# A minibinder against the helical face of DprA-like DNA processing chain A

The site on DprA-like DNA processing chain A posed a mixed chemical problem. An exposed helix offered methionine, alanine and isoleucine side chains, while the surrounding loops carried charges and hydrogen-bonding groups. A binder had to cover the nonpolar surface without stripping water from polar groups that it could not partner.

Target sequence: MKRILVTGSRDWTDEATVKMALAIHCVGEDQITVVHGACPTGADKFADYFAERHPRCTPERHPANWDAPCGPTCYHRPRFKNGKPYCPIQGHIRNQEMVNLGADVCLAFPLGESKGTRDCMRRAKRAGIHVINYGDN

Starting minibinder, 89 residues: NRMEKLKEVQGKLTRVIEEIGEPDIELQRAAASGNIEEFVKALINALKRLGIEPSDFIRFMKHQIKETEDPLAKQLLKEILAEFIERTK

Predicted complex (target, then binder):
Amino acid sequence: MKRILVTGSRDWTDEATVKMALAIHCVGEDQITVVHGACPTGADKFADYFAERHPRCTPERHPANWDAPCGPTCYHRPRFKNGKPYCPIQGHIRNQEMVNLGADVCLAFPLGESKGTRDCMRRAKRAGIHVINYGDN
Amino acid sequence: NRMEKLKEVQGKLTRVIEEIGEPDIELQRAAASGNIEEFVKALINALKRLGIEPSDFIRFMKHQIKETEDPLAKQLLKEILAEFIERTK
């Protein structure tokens, strides 16, 4: 079973590139899991849509837990918004969780600084996952 | 051996297109022909049916060329891309 990690900007608009990138890694595979951060826009949306409609793909969604309080490994002091505690690094935590589950390849779609995407790319590289960057052209 | 590699490369691109859409008999036949011009003509039509703009495909091909290690396959992808660019000007 092949695992494809998708990371990218919520502002990514080029659905064709996301579809073609996924398609090339589906050729010859019996079952594929498309892993992404469940953002409702951008690269995650396009990857999710592709996986939902592709007969051999299953989406694996990892939304960030934005409302979670900081855990014991959080380097930030607890922050508050409207009186409720929240952890400002929840996107980084989610990225590390996805990478820890493993992937055969990471397809990346950054725009500009795209700090969350580049964080995921860096974590994937450190874990030995091959990262293909479709942005920065 | 070049002809066999060309058909292999065109066949792989055909399978990529079919993963996005549906089986494409005209593209399959063109890929089997071993003729880059025939393949690119069929490819342009297939991309139109999928709503993929030429510029999007060009970007994708550049990434594929970069990721391809086999020198002969890389060269053939470059030749396919050059024909594609010429025909979609």

Nothing here was measured; all structures and effects on binding were predicted by a model. Each variant was made from the reference, meaning the best design up to that point, and compared with it.

## The central helix and its polar borders

R59A removed an arginine on binder helix 4 that formed a salt bridge with target D14. Following the mutation, the modelled complex showed essentially unchanged binding. A59 made no lasting contact, and binder F57 slipped off target M20. The salt bridge was probably worth little, as is common when water competes for both charges.

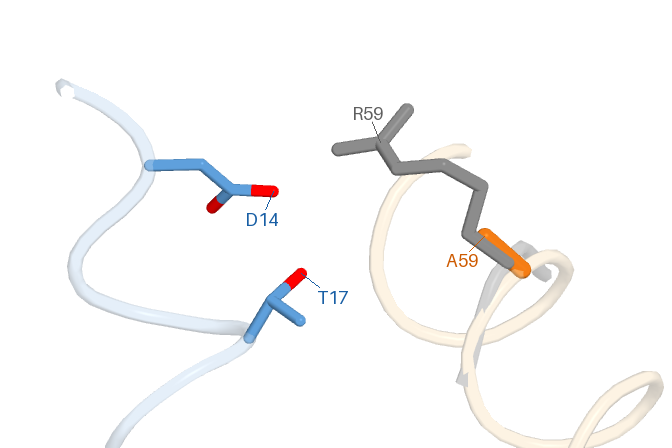
R59A near target D14 and T17, with the old side chain in gray, the new one in orange and target residues in blue. Here and below, any dashes link polar atoms that lie close in one sampled model; the text goes by what most predictions agree on, which may be fewer bonds.

I20E put a carboxylate on binder helix 1, where isoleucine had rested against target K19, M20 and A23. With it, the binder was expected to bind far less tightly. The complex could not be placed reliably, so new contacts were unknown; the likely cost was burying a charge against nonpolar surface.

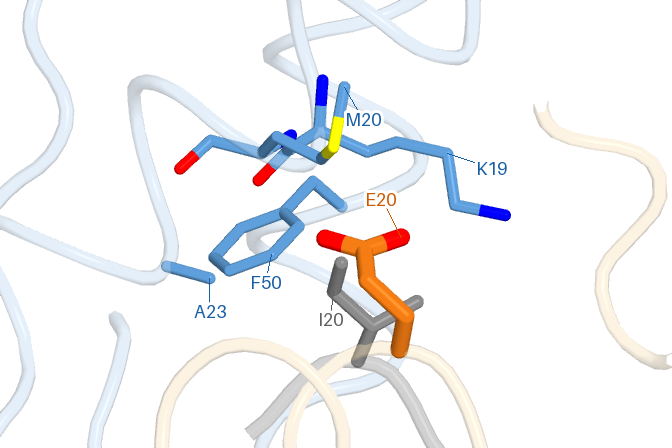
I20E with target K19, M20, A23 and F50.

I20V shortened that same isoleucine by one carbon. It left the predicted hold on the target about as it was. Valine retained target K19 and M20 but lost A23, suggesting that nonpolar character mattered more here than full reach.

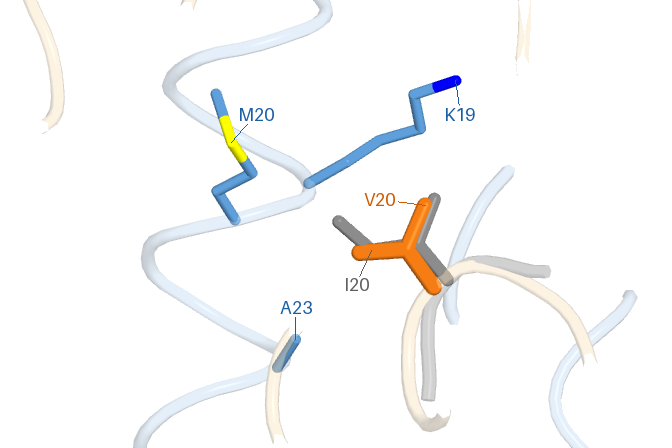
I20V beside target K19, M20 and A23.

E67N altered a helix 4 glutamate that hydrogen-bonded to target H130 and lay against I132. The computed interaction kept roughly the strength of the reference. N67 retained only I132, while binder H63 gained a hydrogen bond to the backbone of target Y134, perhaps in compensation. The starting design remained the reference.

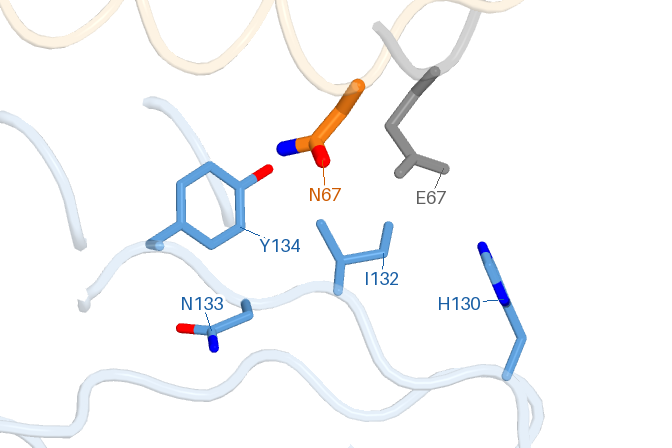
E67N with target H130, I132, N133 and Y134.

## Around target I24, V27 and the start of the helix

K12L replaced a helix 1 lysine that only grazed target I24. Following the mutation, predicted binding was enhanced, and this variant became the reference. Leucine settled against target I24 and V27, presumably because a branched hydrocarbon suited those side chains better than a flexible, charged one.

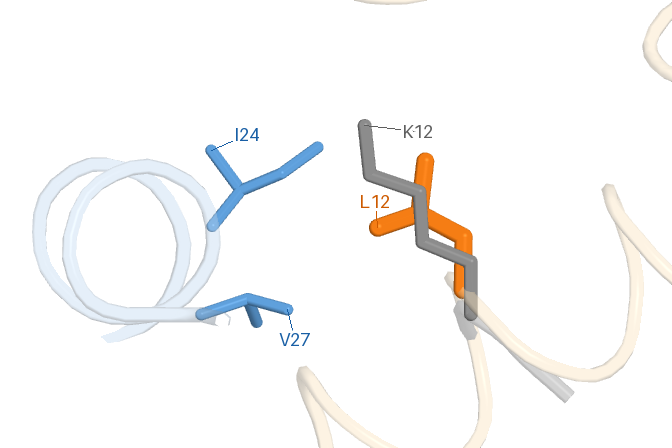
K12L next to target I24 and V27.

F60Y added a hydroxyl to the helix 4 ring that sat on target M20 and I24. Built from the new reference, this variant was predicted to be much the weaker binder. Y60 kept only M20, binder L12 lost target V27, and binder E67 lost its hydrogen bond to target H130. There may have been no room for the hydroxyl without shifting the interface.

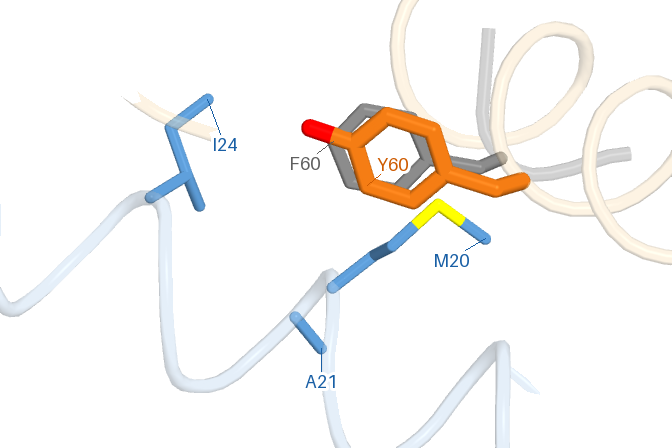
F60Y with target M20, A21 and I24.

F57D exchanged a helix 4 phenylalanine, which just brushed target M20, for an acid. The modelled complex showed much the same binding. Aspartate was equally marginal against M20, and binder R59 picked up a hydrogen bond to target T17. The ring apparently contributed little.

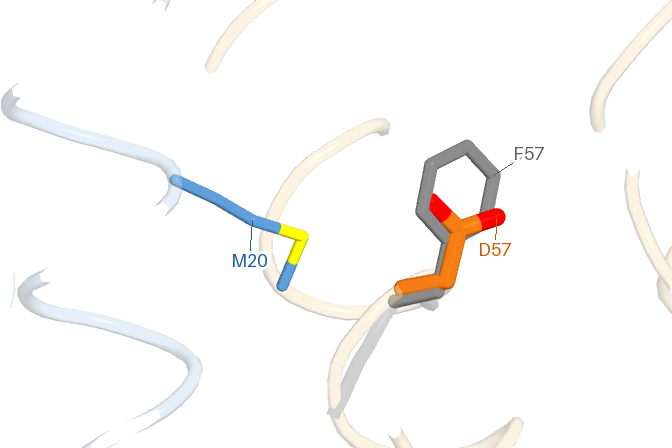
F57D near target M20.

R15L removed the charge from a helix 1 position that leaned on target V27. With this mutation, the binder was expected to bind less tightly. Leucine still met V27, but binder L12 lost target I24. A branched side chain one turn from L12 may have disturbed its seating.

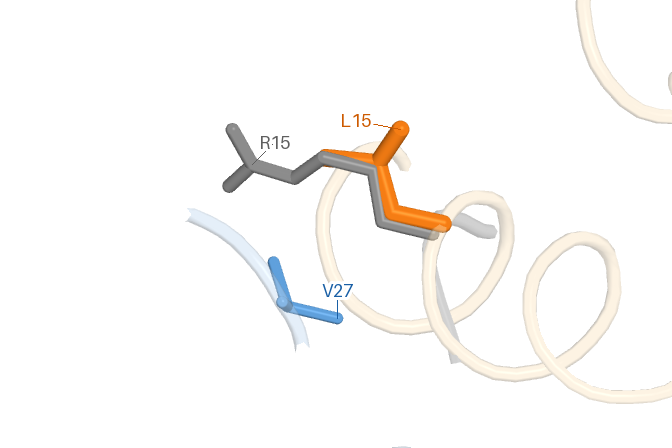
R15L beside target V27.

D56W placed an indole on helix 4, where aspartate had touched target A16 and lain near the like charge of D14. It left the computed hold far looser. Tryptophan only skimmed target D14 and T17; binder L12 lost target I24, and binder E19 lost target C26 and V27. Those distant losses suggested that its bulk displaced the binder, outweighing any relief of repulsion.

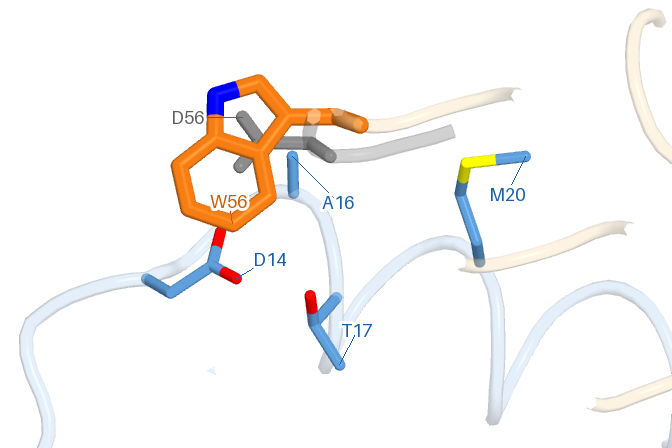
D56W with target D14, A16, T17 and M20.

R15K swapped the arginine lying on target V27 for another cation. The predicted interaction stayed near the strength of the reference, and lysine preserved the V27 contact. Taken with R15L, this pointed to a preference for a long, positively charged side chain, although no charged partner was evident.

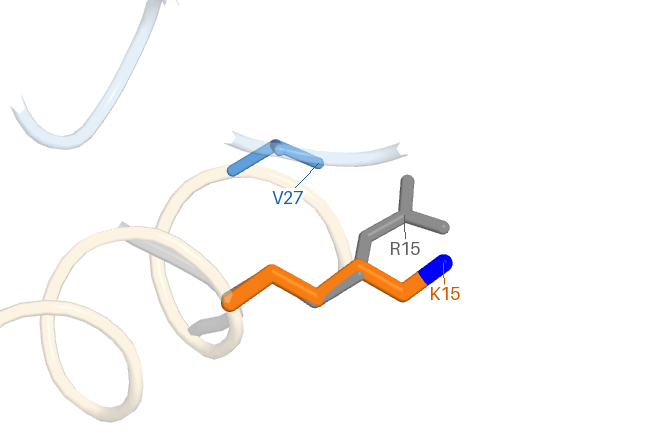
R15K beside target V27.

## Binder helices 1 and 2

E19K reversed the charge of a helix 1 glutamate that contacted target A23, C26 and V27, hydrogen-bonded to H54 and formed a salt bridge with R56. Following the reversal, modelled binding was reduced. Lysine kept the nonpolar contacts and had a backbone hydrogen bond to H54, but the salt bridge was gone. Bringing a cation toward target R56 in place of an anion was the likely penalty.

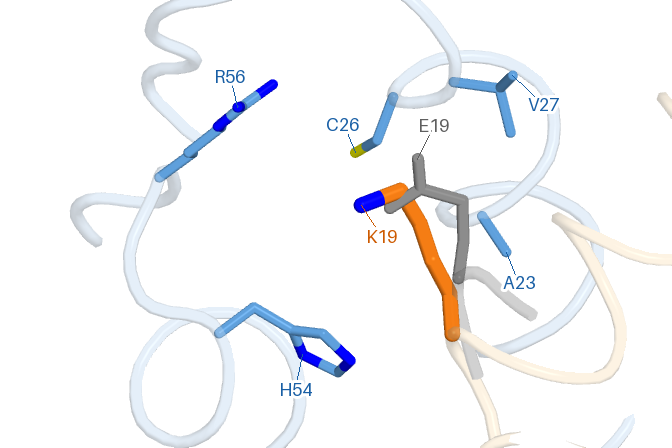
E19K among target A23, C26, V27, H54 and R56.

L12M substituted an unbranched chain for the leucine spanning target I24 and V27. Against the reference, this variant was computed to be the weaker binder. Methionine reached only I24, so hydrophobicity alone seemed insufficient without leucine's shape.

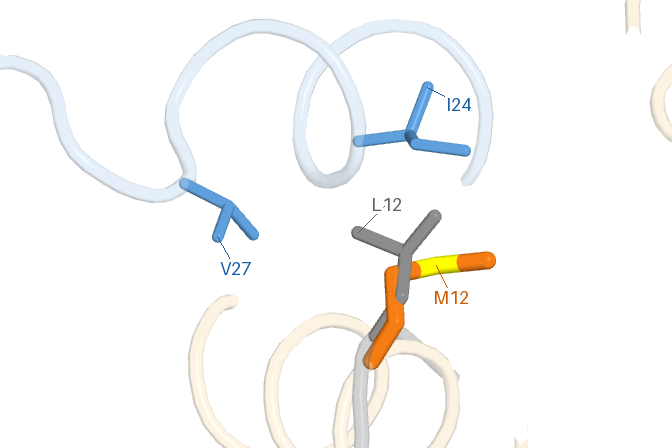
L12M next to target I24 and V27.

I20E came up again, now in the K12L background, replacing the isoleucine on target K19, M20 and A23. The predicted complex showed severely impaired binding. Once more no dependable arrangement emerged; L12 evidently could not offset a charge at this position.

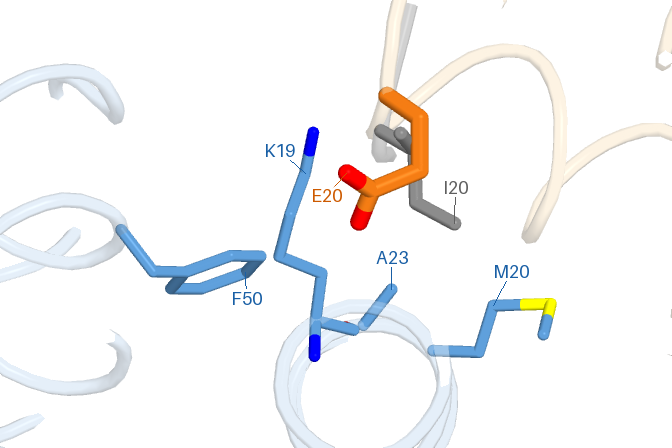
I20E near target K19, M20, A23 and F50.

A32E added an acid to binder helix 2, where alanine had no persistent contact with the target. The binder was expected to bind about as tightly. Glutamate found no partner either, consistent with a position outside the interface, although binder E19 lost its contact with target V27. The reference still carried K12L alone.

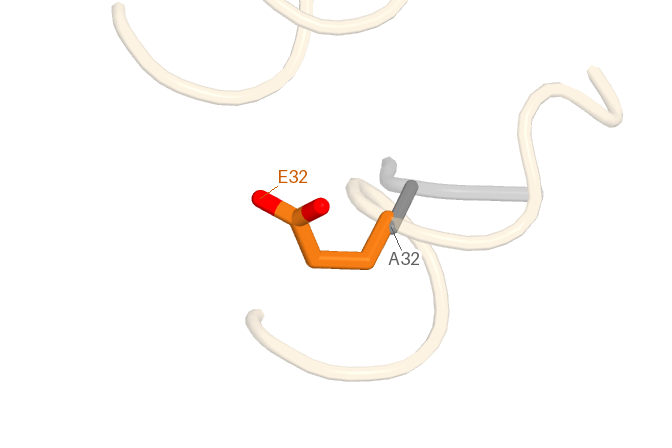
A32E, with no target residue close enough to be drawn.

## The target's C-terminal loop and helical face

H63Y enlarged a helix 4 histidine that lay against target Y134 and hydrogen-bonded to its backbone. It left the modelled hold looser than that of the reference. Tyrosine kept both interactions and added a hydrogen bond to target N137, so the contacts did not explain the result.

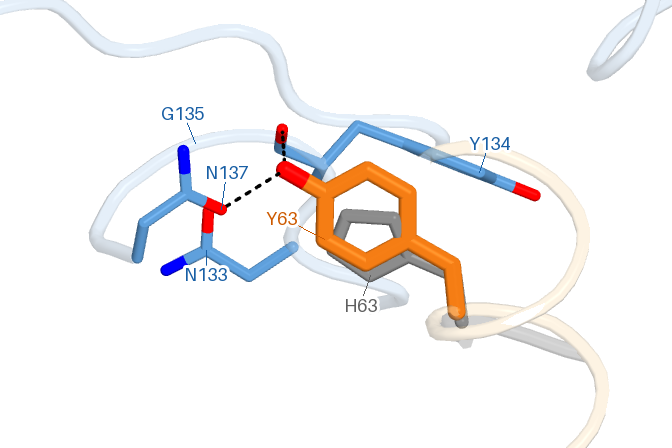
H63Y with target N133, Y134, G135 and N137.

F60V put a small branched side chain in place of the helix 4 ring on target M20 and I24. The predicted interaction gained strength, and K12L/F60V became the reference. Valine contacted target T17 and M20, and binder V16 gained target A23, while binder L12 lost both target I24 and V27. Together with F60Y, this suggested a crowded position where less bulk let the helices settle differently.

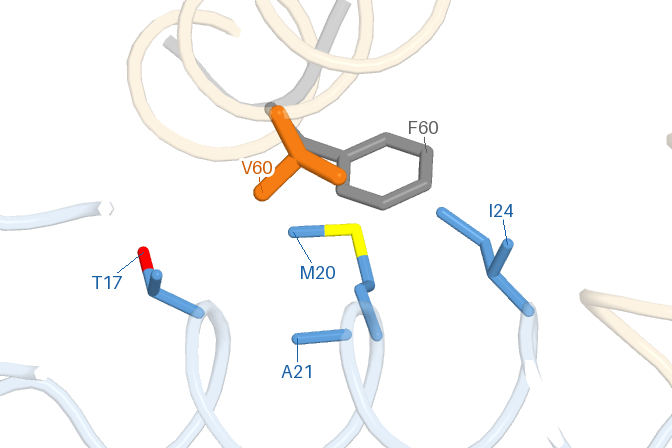
F60V with target T17, M20, A21 and I24.

D56S neutralized the helix 4 aspartate that touched target A16 and sat near D14. Following the mutation, computed binding was essentially unaltered, and the reference stood. Serine hydrogen-bonded to D14, and binder R59 gained contact with target W12. Losing A16 may have cancelled these gains; unlike tryptophan, both small residues seemed to fit.

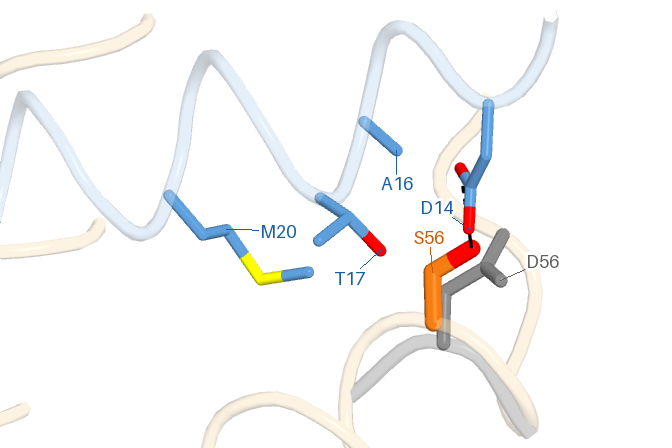
D56S near target D14, A16, T17 and M20.

V16L lengthened the helix 1 valine nestled against target A23 and I24. Made from K12L/F60V, this variant was predicted to be the weaker binder. Leucine retained I24 but lost A23, probably because it fitted the shallow space less snugly.

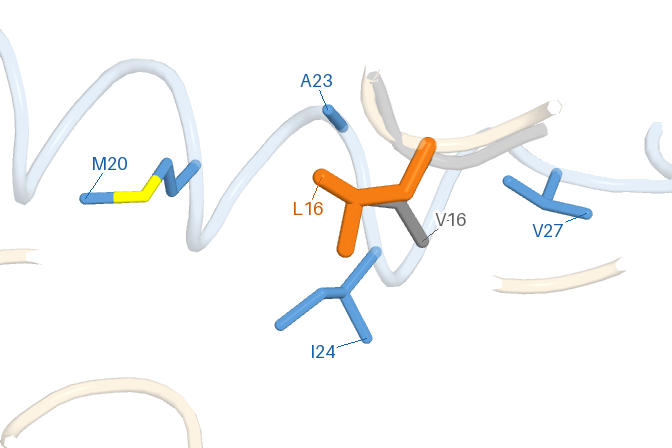
V16L with target M20, A23, I24 and V27.

## The whole interface

The best design overall was K12L/F60V. It had a confidently modelled interface and was predicted to bind far better than the starting design.

Final sequence: NRMEKLKEVQGLLTRVIEEIGEPDIELQRAAASGNIEEFVKALINALKRLGIEPSDFIRVMKHQIKETEDPLAKQLLKEILAEFIERTK

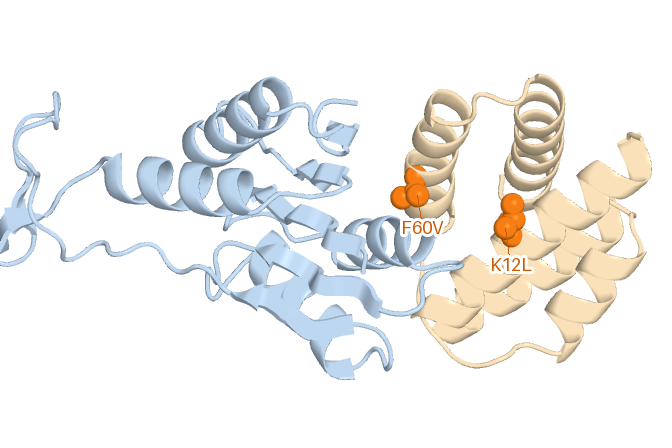
The whole final complex, with the target in pale blue, the binder in pale orange and the side chains that differ from the start as orange spheres.

The predictions favored compact nonpolar side chains against the target helix from T17 to I24: valine at binder position 16, isoleucine or valine at 20, and valine rather than an aromatic ring at 60. Leucine was preferred at binder position 12, although that comparison was made with F60 present, and its contacts did not persist in the final model.

Around this core, the predictions favored glutamate at binder position 19, facing target H54 and R56. They also favored arginine or lysine at binder position 15, histidine over tyrosine at 63, and a small polar residue at 56. Binder positions 32, 57, 59 and 67 each tolerated the one substitution tried. The changes to avoid, by predicted binding, were above all an acid at binder position 20, tyrosine at 60 and tryptophan at 56, with smaller penalties for a cation at 19 or leucine at 15 or 16.